# Reading a nanobody interface through its mutants

The target is a carrier domain-containing protein, or possibly one domain of it. Its site is mostly helical, with acidic side chains among nonpolar ones.

Target sequence: MSQEINKHVARAIVELAIFLEFSGDDALNPDAAMQGLEQLASTLQIMDLESKSSLCSQFKSIAIEYSDEQAEFVESLGEALGLIEE

Starting nanobody: QVQLQESGGGLVQPGGSLRLSCAASGFTLRHHVMSWVRQAPGEGREWVSAIGLFRGTPYYADSVKGRFTIARDNVKNTLYLLMDSLKSDDTAVYYCARASVFTLDLDGLDIWGQGTQVTVSS

A model of the two together, with the target as the first chain:
Amino acid sequence: MSQEINKHVARAIVELAIFLEFSGDDALNPDAAMQGLEQLASTLQIMDLESKSSLCSQFKSIAIEYSDEQAEFVESLGEALGLIEE
Amino acid sequence: QVQLQESGGGLVQPGGSLRLSCAASGFTLRHHVMSWVRQAPGEGREWVSAIGLFRGTPYYADSVKGRFTIARDNVKNTLYLLMDSLKSDDTAVYYCARASVFTLDLDGLDIWGQGTQVTVSS
Repeated sequence: MSQEINKHVARAIVELAIFLEFSGDDALNPDAAMQGLEQLASTLQIMDLESKSSLCSQFKSIAIEYSDEQAEFVESLGEALGLIEE
Repeated sequence: QVQLQESGGGLVQPGGSLRLSCAASGFTLRHHVMSWVRQAPGEGREWVSAIGLFRGTPYYADSVKGRFTIARDNVKNTLYLLMDSLKSDDTAVYYCARASVFTLDLDGLDIWGQGTQVTVSS
């Protein structure tokens, strides 16, 4: 399958991941945040390699819209979600 | 080459303290959940503690909560486990491990160090 992941879906994933990772403990329970990230990663890891590659490429493109730690997090999000195999 | 190398283990009396270090090379620690895991002689592996990605939220097993502190130095790319109030039950080989997924257990750990021995004995 050579179709690209919809860019709005990729952006929605980025925005949710940022919320889960960068919310303060007062706003979001840390255990719930980790569970949310784990569930997100588990679901995305079911995708085939082409889809994983497309999503990771879009994360890197989206990352330029952010700065500092958030940009770094978004740029490396494919790695964090276990979508990159070595 | 992705590698993890633990150090800082040793012999300590009950009630004593140790600081374990885990130097990472070939990847950036804060891009992954990192865990400490221990294995006592003749036992299975036991998850001990983990630290989250950028915010660095610490997580602990009930058996060590309040006595152990996980920390990370992003400049040195080094993970730490500060162990206080050590008991004989804490005797084990301690490993640092990288999670391939966001996990607070053993199942998602893909890269392991060689381990460092901690012995708590009178």

All structures and binding outcomes here are computed, and none has been measured. Numbering runs sequentially along each chain, without an antibody scheme. Each mutant is made from, and compared with, the incumbent, the best binder so far.

## Tyr59Met

Q: How does Tyr59Met alter target recognition?

A: Predicted recognition worsens. In the binder's CDR2 loop, Tyr59 hydrogen-bonds to the backbone of target Pro30 and rests against Asp31 and Met34. Methionine lacks both ring and hydroxyl, a plausible cost, but the mutant cannot be placed reliably.

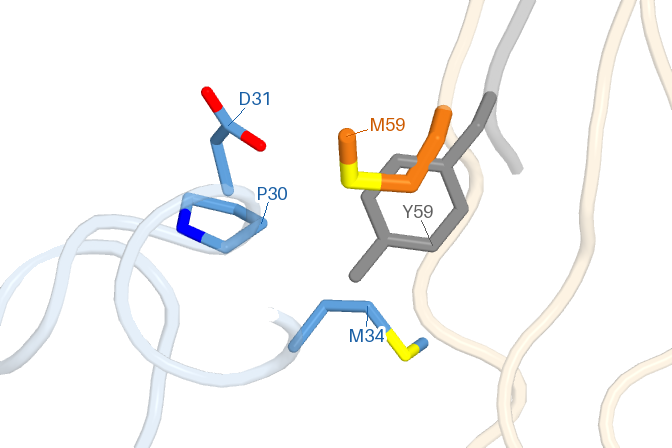
Tyr59Met, with the old side chain gray, the new one orange, and target Pro30, Asp31 and Met34 blue. These views use one predicted model apiece and draw its polar contacts as dashes; a bond that most other predictions lack is treated as absent in the text.

## Arg30Asn + Tyr59Met

Q: Does Arg30Asn + Tyr59Met undermine the incumbent?

A: Yes, the prediction is worse. Neutral asparagine cannot reproduce the salt bridges from CDR1's Arg30 to target Glu69 and Glu72. However, the placement is again uncertain, and Tyr59Met is already unfavorable alone.

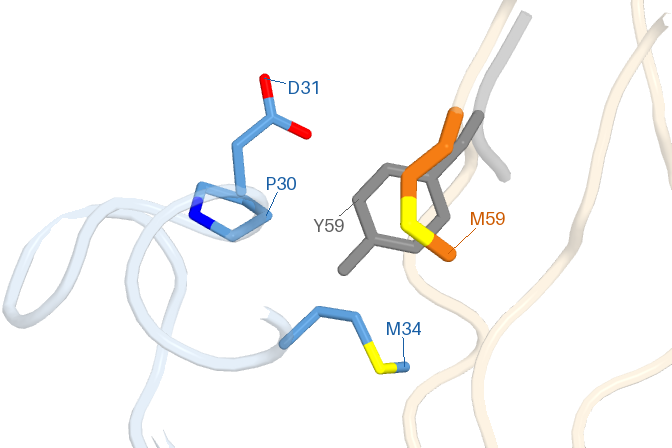
Tyr59Met beside target Pro30, Asp31 and Met34.

## His32Asp + Phe54Ile + Thr57Arg

Q: Does His32Asp + Phe54Ile + Thr57Arg strengthen binding?

A: No, predicted binding stays about the same, so the incumbent remains. The binder shifts, with position 32 losing target Glu79 and position 54 losing target Glu21 and Phe22. Arg57 trades threonine's packing against target Pro30 for hydrogen bonds to the target backbone and a salt bridge with Asp25. Gains and losses may cancel.

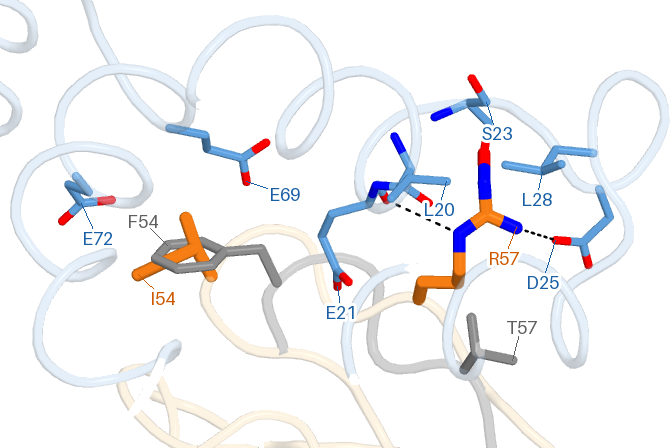
Phe54Ile + Thr57Arg near target Glu21, Asp25, Glu69 and Glu72.

## Arg30Tyr + Phe54Trp

Q: Does the nanobody bind better with Arg30Tyr + Phe54Trp?

A: No, it is predicted to bind worse. Position 30 loses its charge, while position 54, which lies against target Phe22 and Phe73, grows bulkier. Either could hurt, but no dependable structure shows which.

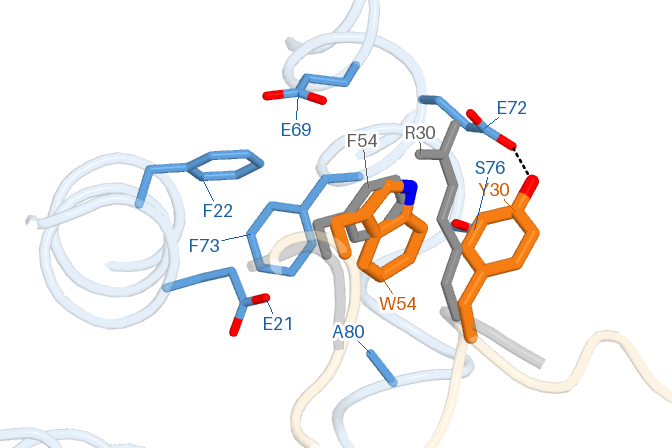
Arg30Tyr + Phe54Trp near target Phe22, Glu69, Glu72 and Phe73.

## Phe102Val

Q: How does Phe102Val change recognition?

A: Predicted recognition improves greatly, and this mutant becomes the incumbent. In CDR3, Phe102 touches target Met34, Leu37, Glu38, Ala41, Ala80 and Leu81. Valine keeps Leu37, Glu38 and Ala80, adding a backbone-to-backbone hydrogen bond with Ala80, while binder Val101 reaches target Leu81. The smaller side chain probably lets the loop sit closer.

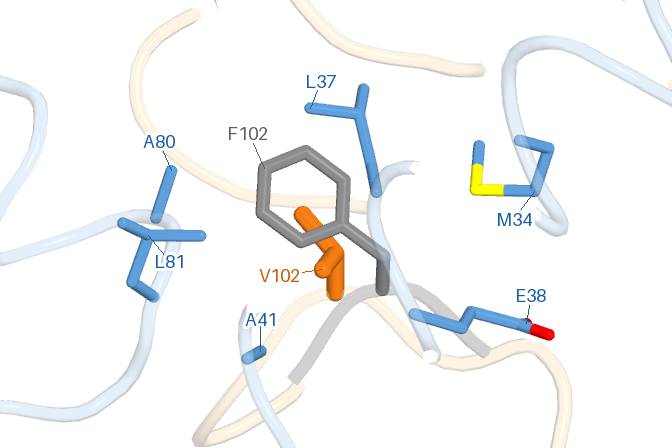
Phe102Val among target Met34, Leu37, Glu38 and Ala80.

## His32Tyr + Val102Tyr

Q: Does His32Tyr + Val102Tyr undermine what the incumbent does well?

A: Yes, the prediction is far worse. Tyr32 lies against target Glu79 as histidine does. Tyr102 touches more of the target than valine but loses the backbone bond to target Ala80. Bulk at 102 is the likelier cause, though it is not isolated here.

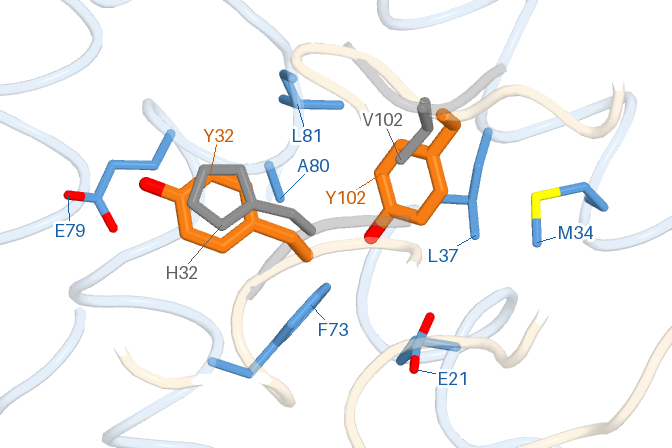
His32Tyr + Val102Tyr near target Met34, Leu37, Glu79 and Ala80.

## Leu53Phe

Q: Does Leu53Phe strengthen binding?

A: No, predicted binding gets much weaker. In CDR2, leucine touches target Ala80, and phenylalanine adds Leu37 and Phe73. Yet binder Phe54 and Arg55 lose hydrogen bonds to target Glu21 and Leu20, respectively. The extra packing seems to disturb its neighbors.

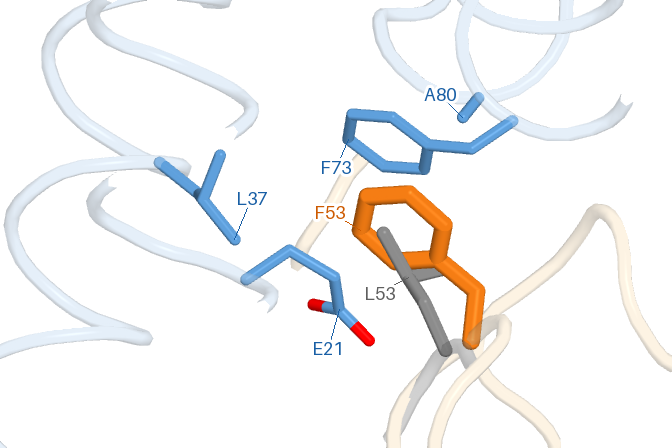
Leu53Phe beside target Glu21, Leu37, Phe73 and Ala80.

## Leu53Ile

Q: Does the nanobody bind better with Leu53Ile?

A: No, modelled binding is worse. Isoleucine leaves target Ala80 for Glu21 and Phe73, and the same neighboring hydrogen bonds disappear. Since isoleucine matches leucine in size, shape appears to matter here.

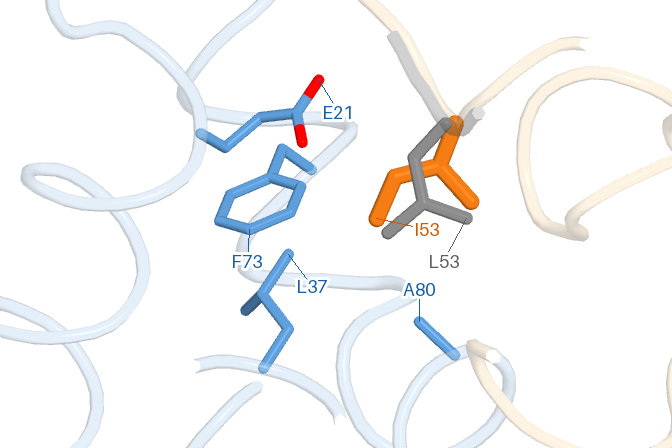
Leu53Ile beside target Glu21, Leu37, Phe73 and Ala80.

## Tyr59Lys + Arg98Lys

Q: How does Tyr59Lys + Arg98Lys alter recognition?

A: Predicted recognition worsens sharply. Lys59 gains a salt bridge with target Asp31 but gives up tyrosine's contacts with Pro30 and Met34. In CDR3, the shorter Lys98 loses arginine's salt bridge to target Glu86. Either loss could outweigh the new pairing.

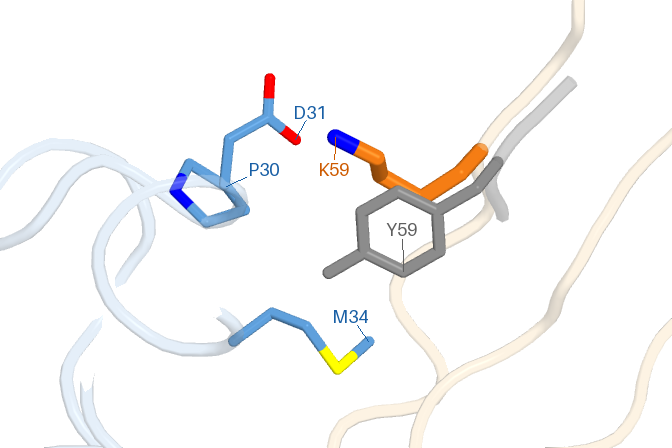
Tyr59Lys beside target Pro30, Asp31 and Met34.

## Ser100Gly + Asp105Arg

Q: Does Ser100Gly + Asp105Arg undermine the incumbent?

A: No, the prediction improves, and both substitutions carry forward. Position 100 only grazes the target before and after, and 105 makes no lasting contact, so direct contacts explain little. Glycine may let CDR3 adjust, and arginine may suit the acidic surface at a distance.

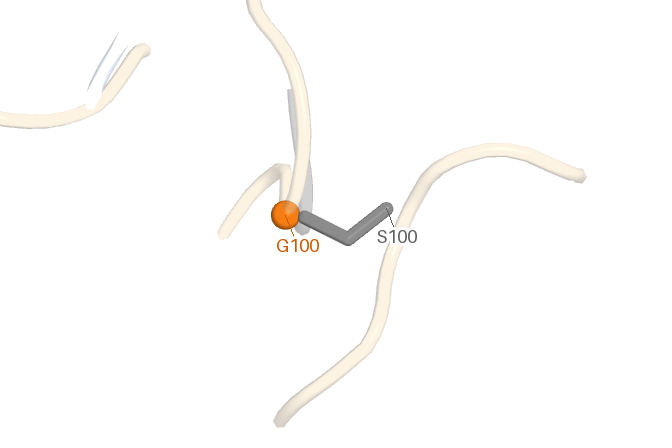
Ser100Gly, with no target residue close enough to draw.

## Val102His

Q: Does Val102His strengthen binding?

A: No, computed binding weakens. Histidine keeps the backbone bond to target Ala80 but no longer packs against that residue, and binder Val33 loses target Met34. A compact, nonpolar side chain therefore seems to matter beyond the bond itself.

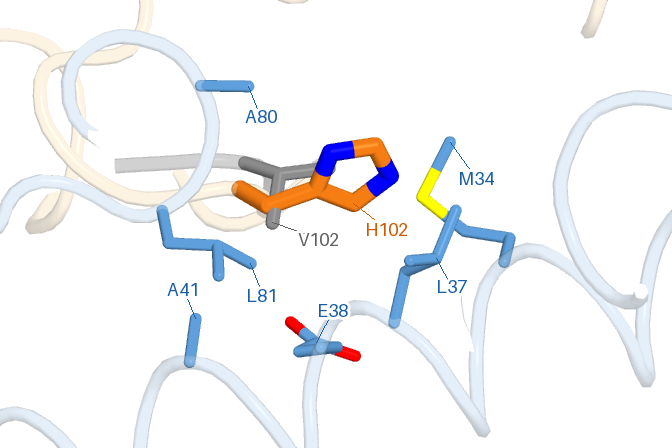
Val102His among target Met34, Leu37, Glu38 and Ala80.

## Arg30Tyr + Thr103Val

Q: Does the nanobody bind better with Arg30Tyr + Thr103Val?

A: No, it is predicted to bind far worse. Tyr30 hydrogen-bonds to target Glu72, but arginine's salt bridges vanish. Val103 still touches target Glu38 but lacks threonine's hydroxyl and its hydrogen bond. Both polar losses may contribute.

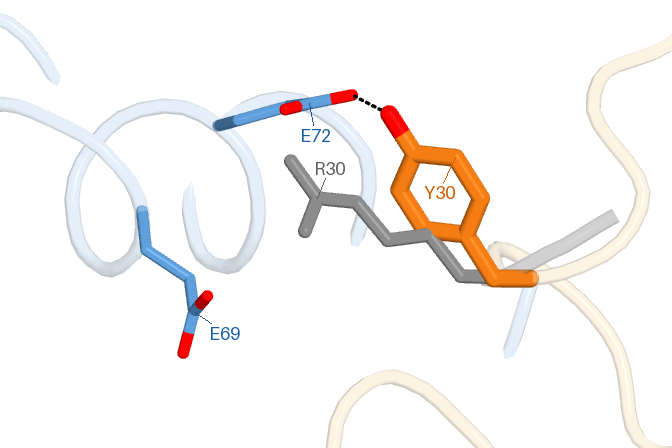
Arg30Tyr beside target Glu69 and Glu72.

## Arg30Tyr + Arg55His

Q: How does Arg30Tyr + Arg55His affect recognition?

A: Modelled recognition worsens. Position 30 again loses its salt bridges. His55 retains target Glu21 but drops arginine's contacts with Phe22, Ser23 and Asp25. Removing positive charge opposite acids is a plausible cost, though each substitution's share is unknown.

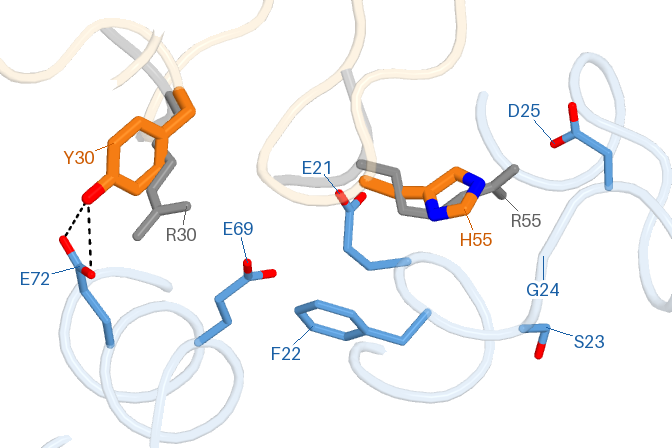
Arg30Tyr + Arg55His near target Glu21, Asp25, Glu69 and Glu72.

## Arg30Thr + Val102Tyr

Q: Does Arg30Thr + Val102Tyr undermine the incumbent?

A: Yes, the predicted setback is large. Short, neutral Thr30 forms no salt bridge and scarcely reaches target Glu72. Tyr102 keeps the bond to target Ala80 and adds one to Glu21, but binder Val33, Leu53 and Arg55 lose contacts. Lost charge and crowding could both matter.

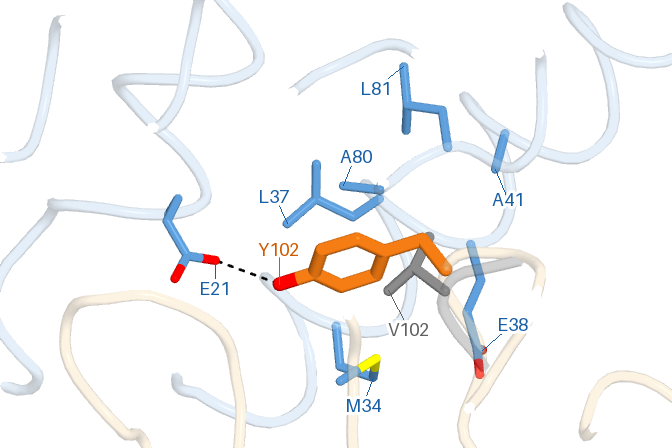
Val102Tyr among target Glu21, Met34, Leu37 and Ala80.

## Thr57Asp + Val101Ala + Arg105Ser

Q: Does Thr57Asp + Val101Ala + Arg105Ser strengthen binding?

A: No, predicted binding stays about level, and the incumbent remains. Asp57 still touches target Pro30 but brings negative charge near Asp25. Ala101 only brushes the target, whereas valine rests on its Gly82. Position 105 still has no stable partner. The effects may be small or offsetting.

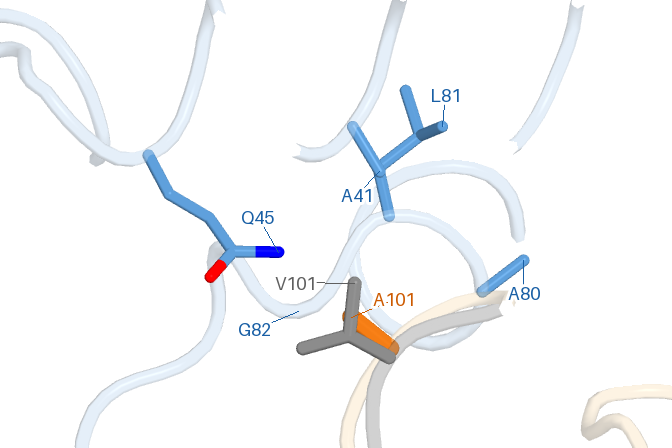
Val101Ala near target Ala41, Gln45, Leu81 and Gly82.

## Arg55Gln + Val101Ala + Asp110Ala

Q: Does the nanobody bind better with Arg55Gln + Val101Ala + Asp110Ala?

A: Yes, predicted binding is better, and this mutant becomes the incumbent. Gln55 keeps target Glu21 and Phe22, exchanging Ser23 and Asp25 for a hydrogen bond to Glu69. Position 101 moves its packing from target Gly82 to Leu81. Binder position 110 sheds a negative charge, with no persistent contact either way. No single substitution can take the credit.

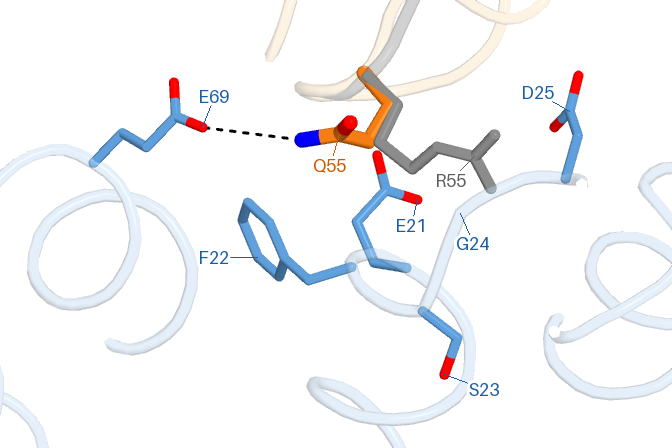
Arg55Gln near target Glu21, Phe22, Asp25 and Glu69.

## What the target wants

The best design carries Arg55Gln + Ser100Gly + Val101Ala + Phe102Val + Asp105Arg + Asp110Ala. It ranks far above the start, with a confidently predicted interface.

Its sequence: QVQLQESGGGLVQPGGSLRLSCAASGFTLRHHVMSWVRQAPGEGREWVSAIGLFQGTPYYADSVKGRFTIARDNVKNTLYLLMDSLKSDDTAVYYCARAGAVTLRLDGLAIWGQGTQVTVSS

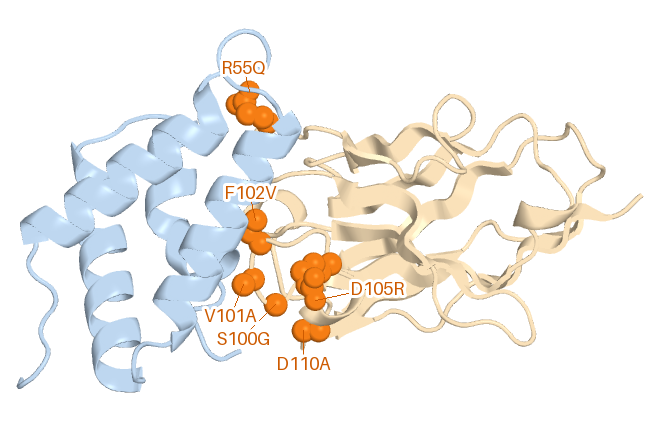
The final complex, with the target pale blue, the binder pale orange and side chains differing from the start as orange spheres.

The predictions favor compact, nonpolar valine at binder position 102, against target Leu37 and Ala80. Single substitutions also support leucine at 53 and tyrosine at 59, the latter facing target Pro30 and Met34.

Less directly, combined substitutions support arginine at 30 opposite target Glu69 and Glu72, phenylalanine at 54 against target Phe22 and Phe73, arginine at 98 for target Glu86, and threonine at 103 for target Glu38. Binder position 55 can be polar without being charged, and small residues at 100 and 101 with fewer CDR3 acids accompany better predictions.

The predictions disfavor rings at 102, phenylalanine or isoleucine at 53, and replacing binder Tyr59 or Arg30. Extra contacts at one position are worth weighing against what its neighbors lose.